# Mutating a minibinder against an HPt domain-containing protein

The target is an HPt domain-containing protein from a Crocinitomicaceae bacterium, possibly one domain of a longer chain.

Target sequence: MSGNDQEFINEFLQLFIKNNREYLKEMNQAFELKNWAQVKFCAHKIKPSIMVIHAEALNQPILDLNEFAGKQENLEKIPSLMGLLNTKLPVIFNALKDEIK

The starting design is a helical minibinder of 91 residues: MSEVELLIMALKYIVETAEHDPEEAARFLDRLIESEPDPELRRELYEVARELRKAIAEASDDDDDDGATARLLTAFKRRINEVIEELSSEQ

Predicted complex (target, then binder):
Amino acid sequence: MSGNDQEFINEFLQLFIKNNREYLKEMNQAFELKNWAQVKFCAHKIKPSIMVIHAEALNQPILDLNEFAGKQENLEKIPSLMGLLNTKLPVIFNALKDEIK
Amino acid sequence: MSEVELLIMALKYIVETAEHDPEEAARFLDRLIESEPDPELRRELYEVARELRKAIAEASDDDDDDGATARLLTAFKRRINEVIEELSSEQ
């Protein structure tokens, strides 16, 4: 790996951050409306991002959130899962934004 | 994060994305190929993109053989993971 990949990295990071911020916002809105199908959809769209960032504390929470909303089971656990995502994801997105040059 | 670490993250994201949106994964991969100055890596990524497009073509076939699509996606994942491993070993 040599040469200048920075242009691609910038474009990737911009899109990655934008899309995940949008899905997190949509997921919070869906949660407030108890639209569990939409919560499941948003969690599914965020999952690839969680898996590739070094946020091990979020791996199981995103899987649980997708499963619980999808099956409409353990719904009482969803507020704490949402809280964890809302606390940690913005910090990670801001750190990634600093990598854009 | 180093430039190599960010590239590895992007490749892993392409792998994960391909499971539910292989056309989007292909678009990201094409963008990477266009910007990659190393001709050997560019050739490897082109072959990865070719494998992904075989899977896309099979998935859009009206013939309901999801087994073939799954095998093609597995080949794509194996090839791109080899690229990721090579990049990781350079650290």

The site combines the target's N-terminal loop, beginning at M1, with a largely hydrophobic helical face that includes F8, I9, F12, F16, P48 and V52. All structures and binding outcomes here are model predictions, not measurements. Each variant adds binder mutations to the running best, initially the starting design.

## L7V and M9R

With L7V and M9R, the design is predicted to bind far worse. No reliable placement emerges. Binder L7 originally touches target M1, while binder M9 sits against target F12, V52 and L96. A charge in that greasy patch is a plausible cause, though neither mutation is tested alone.

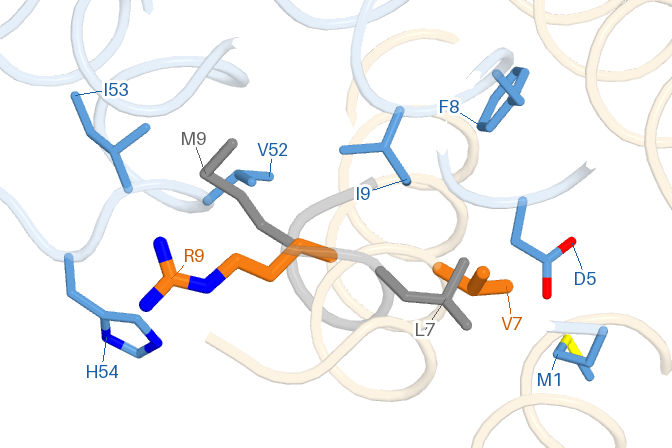
M9R and L7V near target M1, F8, I9 and V52, with old side chains gray, new ones orange and target residues blue. Throughout, dashed lines are the polar contacts of just the one model drawn; the text follows the consensus of the predictions, so the two can differ.

## R31F and E90I

The predicted effect of R31F with E90I is strongly negative. The complex is too uncertain to interpret. Neither hydrophobic replacement can reproduce the original polar interactions: binder R31's salt bridge with target E11, and binder E90's hydrogen bond to the target M1 backbone.

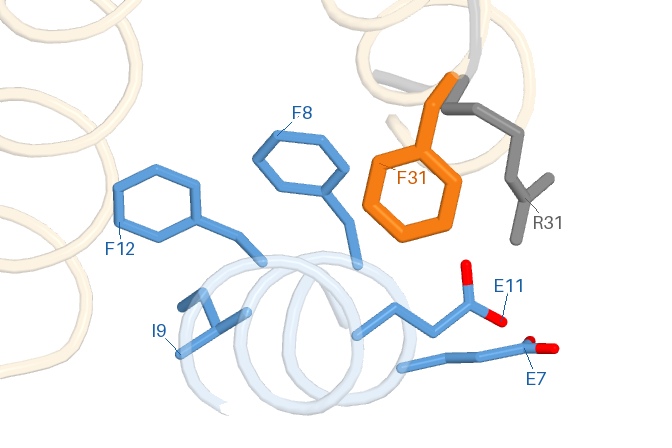
R31F, overlaid on the earlier design's pose, near target F8, E11 and F12.

## E3K and F28Y

E3K plus F28Y is expected to hurt badly. Beforehand, binder E3 hydrogen-bonds to the target D5 backbone and touches I9, while binder F28 meets target F12 and L15. Without a dependable pose, the cause remains open.

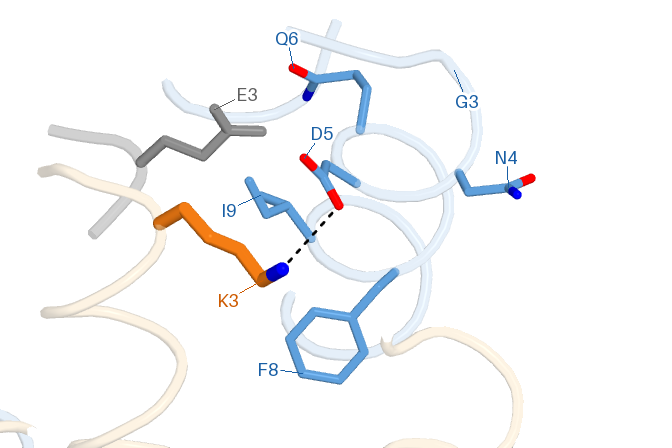
E3K near target D5, Q6 and I9.

## L7I and R31H

L7I with R31H leaves predicted binding about the same. Binder I7 trades target M1 for D5, F8 and I9. Binder H31 gives up the salt bridge and F8 contact but touches target E11 and L15, and binder E24 pairs with target K45. Gains and losses may cancel; the starting design stays.

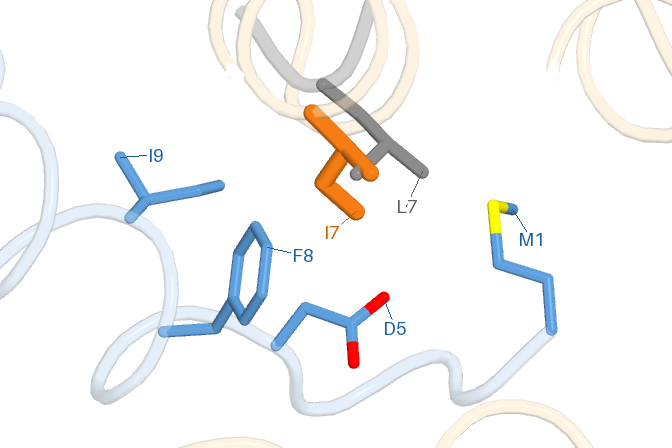
L7I near target M1, D5, F8 and I9.

## Y13S and E16Y

The Y13S and E16Y variant is far inferior by the score. Its position on the target is unresolved. Binder Y13 normally spans target F12, F16, P48, S49 and V52, with binder E16 also against P48. Serine probably leaves too much of that surface uncovered.

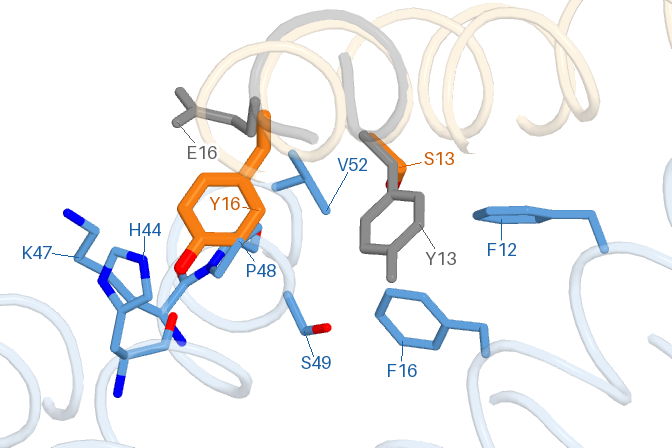
Y13S and E16Y, overlaid on the earlier pose, near target F12, F16, P48 and V52.

## D38Y and E90I

Combining D38Y and E90I has a negative predicted effect. Binder Y38 makes fuller contact with target M1 than aspartate does, but I90 loses the backbone hydrogen bond. Contacts with target E99 and L96 also lapse. E90I features in both this setback and an earlier one, though never alone.

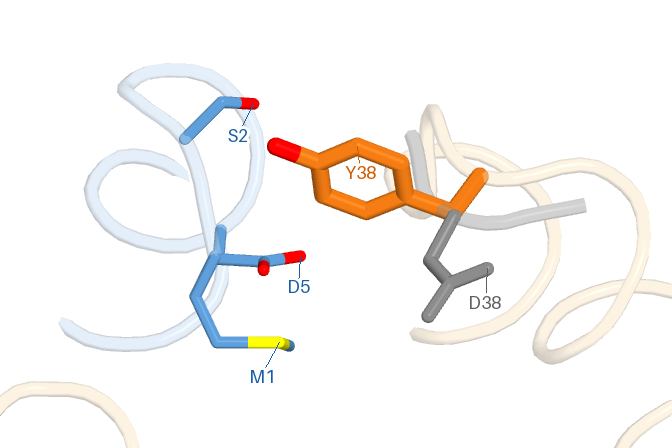
D38Y near target M1, S2 and D5.

## F28Y and L41W

The design carrying F28Y and L41W is predicted to bind better and becomes the running best. Binder Y28 keeps target F12 and L15. Binder W41 keeps target M1, which now also meets binder L32 and L45, suggesting a snugger hydrophobic pocket for the methionine. Tyrosine at 28 is evidently acceptable here, casting suspicion on E3K in the earlier pairing.

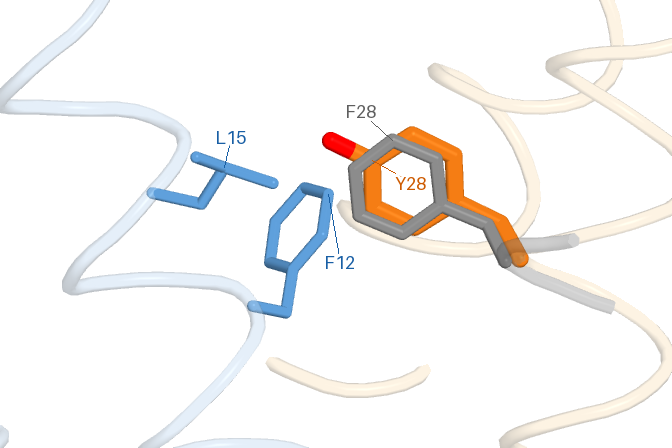
F28Y near target F12 and L15.

## Y28R and E36Q

Y28R together with E36Q is expected to hurt severely. The model finds no convincing arrangement. Arginine replaces the binder ring lying against target F12 and L15, probably a poor match. Glutamine alters binder E36, which touches target M1 and hydrogen-bonds to S2, despite sitting near the like-charged D5.

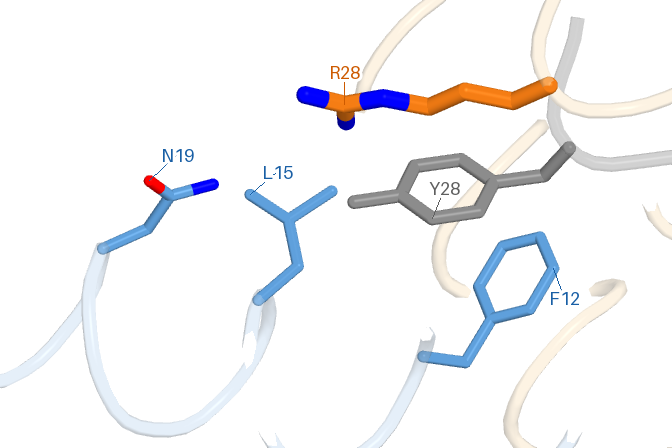
Y28R near target F12, L15 and N19.

## R31K and E36R

By the score, R31K with E36R is inferior. Binder K31 retains the salt bridge to target E11, and binder R36 forms one with target D5. However, the hydrogen bonds to target S2 disappear, and binder L7 and L32 release target M1. Holding the target's N-terminus may matter more than correcting the charge mismatch.

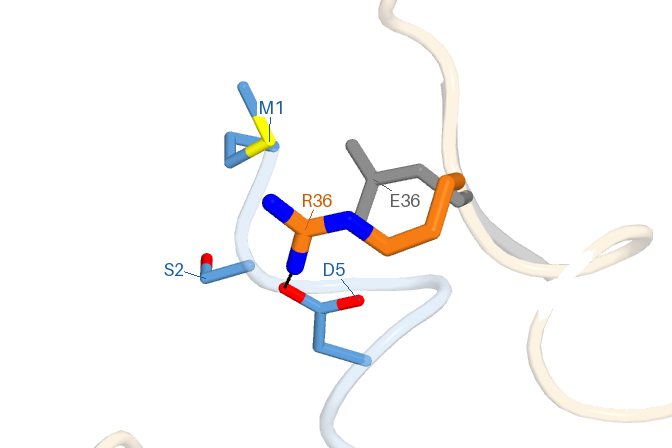
E36R near target M1, S2 and D5.

## A10V and R31K

A10V paired with R31K is predicted to bind much worse. Binder V10 still meets target F8 and F12, and K31 still pairs with target E11. Nearby, binder L6 loses target L13, and binder M9 loses F12 and L96. A subtle shift of the binder's first helix is possible, but the contacts hardly explain so large a drop.

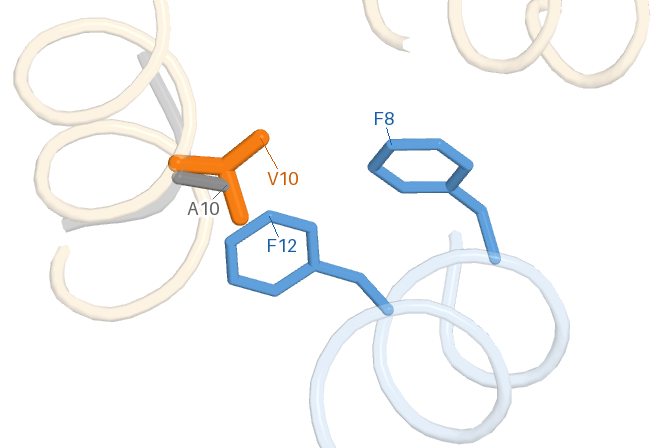
A10V near target F8 and F12.

## L32N and L87Y

For L32N and L87Y, the predicted effect is sharply negative. No trustworthy complex results. Both binder leucines contact target M1, and L32 also covers F8. Adding polar groups likely disrupts the hydrophobic seat for the methionine.

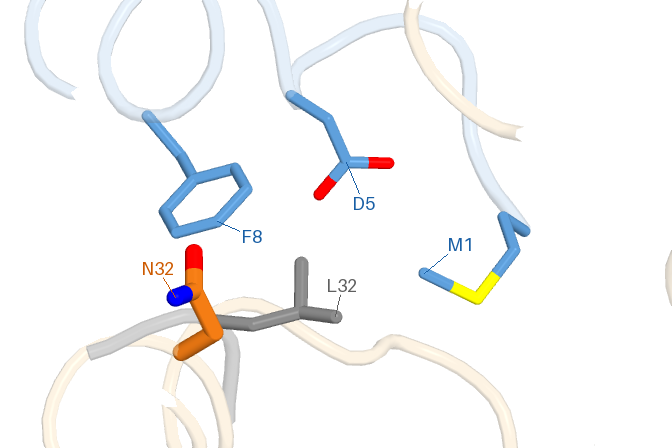
L32N, overlaid on the earlier pose, near target M1, D5 and F8.

## E3R and H20V

E3R and H20V together are expected to help, and both are carried forward. Binder R3 keeps target I9 and exchanges Q6 for G3. Where binder H20 only grazes target H44 and P48, V20 rests against both and K45, plausibly extending the nonpolar contact. Positive charge at binder position 3 thus cannot by itself explain the E3K result.

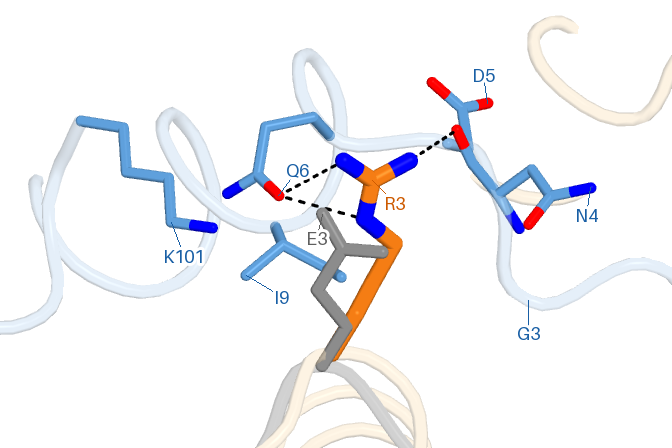
E3R near target G3, D5, Q6 and I9.

## M9F and K12E

The variant with M9F and K12E is markedly inferior by the score. Binder F9 keeps target V52 but leaves F12 and L96 for L13, F16 and I53. Binder E12 scarcely reaches target V52, which lysine contacts. Other contacts reshuffle too, so the rigid ring may fit less well than flexible methionine.

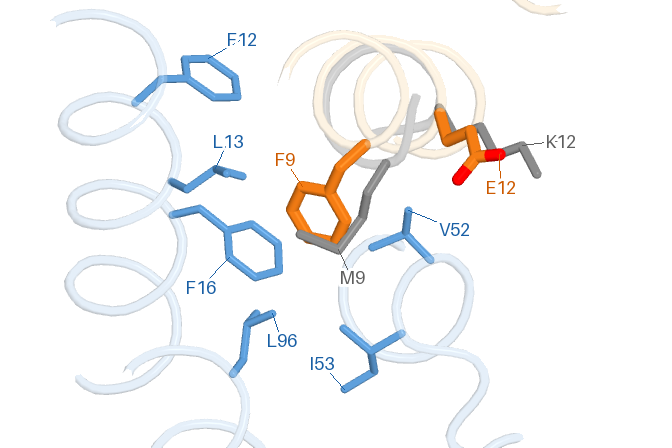
M9F and K12E near target F12, F16, V52 and L96.

## A10I and L32F

The predicted effect of A10I with L32F is roughly neutral, so neither is kept. Binder I10 adds target I9 to F8 and F12, while binder F32 preserves target M1 and F8. Binder M9 again loses target F12 and L96, amid gains elsewhere. Since isoleucine is tolerated here, bulk alone cannot account for the A10V result.

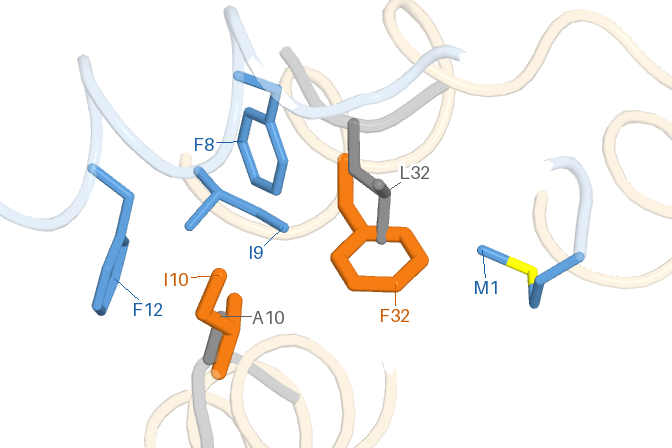
A10I and L32F near target M1, F8, I9 and F12.

## T17L and P37Q

T17L with P37Q is superior by the score and becomes the running best. Binder L17, like threonine, only brushes target P48. Binder Q37 replaces proline's marginal contact with target S2 by lying against N4 and hydrogen-bonding to it. That bond is the most visible explanation, although the two mutations are not separated.

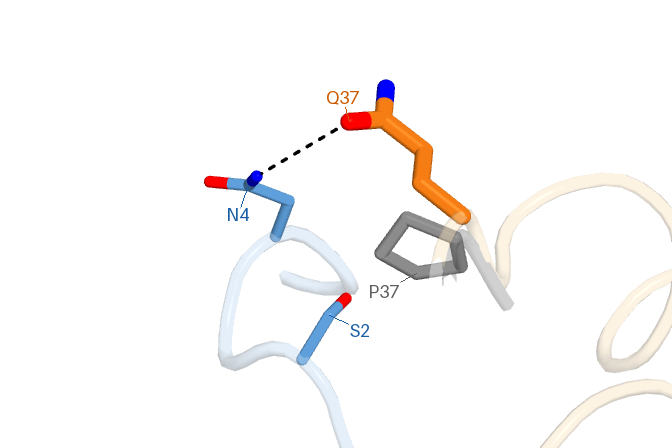
P37Q near target S2 and N4.

## Y13N and E36H

With Y13N and E36H, the design is predicted to bind far worse. Binder N13 still reaches target F12, F16 and V52 and hydrogen-bonds to the P48 backbone, but lacks the ring's broad surface and loses S49. Binder H36 drops the hydrogen bonds to target S2, and binder Q37's bond to target N4 goes too. Both regions probably contribute.

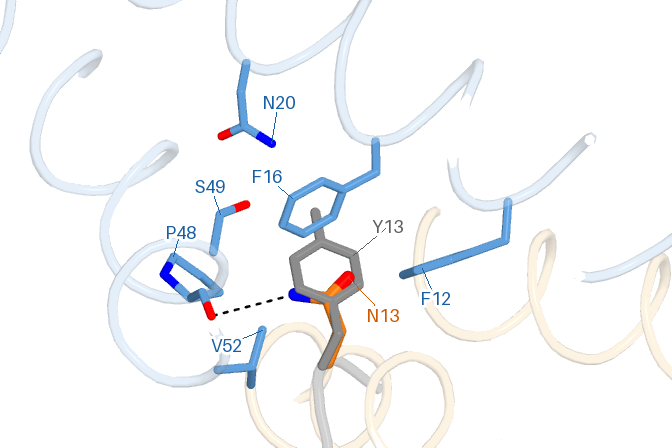
Y13N near target F12, F16, P48 and V52.

## The final design

The overall best carries E3R, T17L, H20V, F28Y, P37Q and L41W. It is predicted to bind far better than the start, with a confidently modelled interface.

Final sequence: MSRVELLIMALKYIVELAEVDPEEAARYLDRLIESEQDPEWRRELYEVARELRKAIAEASDDDDDDGATARLLTAFKRRINEVIEELSSEQ

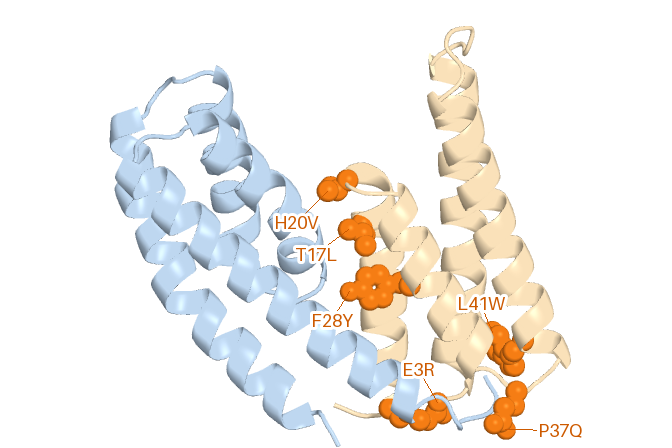
The final complex, with the target pale blue, the binder pale orange and side chains that differ from the start as orange spheres.

## What this target wants from a binder

Because mutations come in pairs, these preferences are inferences. On the target's hydrophobic face, the predictions favor binder L6, a flexible M9, and aromatic rings at 13 and 28. Binder V20 extends the interface to target H44, K45 and P48. Target M1 appears to want a hydrophobic pocket, supplied by binder L7, L32, W41, L45 and L87.

Around the edge, the predictions favor polar partners: binder E36 for target S2, Q37 for N4, R3 for D5 and R31 for E11, although that last salt bridge appears dispensable in one variant. They disfavor arginine at binder positions 9 or 28, small polar residues at 13, added polarity around target M1, and replacing binder E36, even to gain a salt bridge.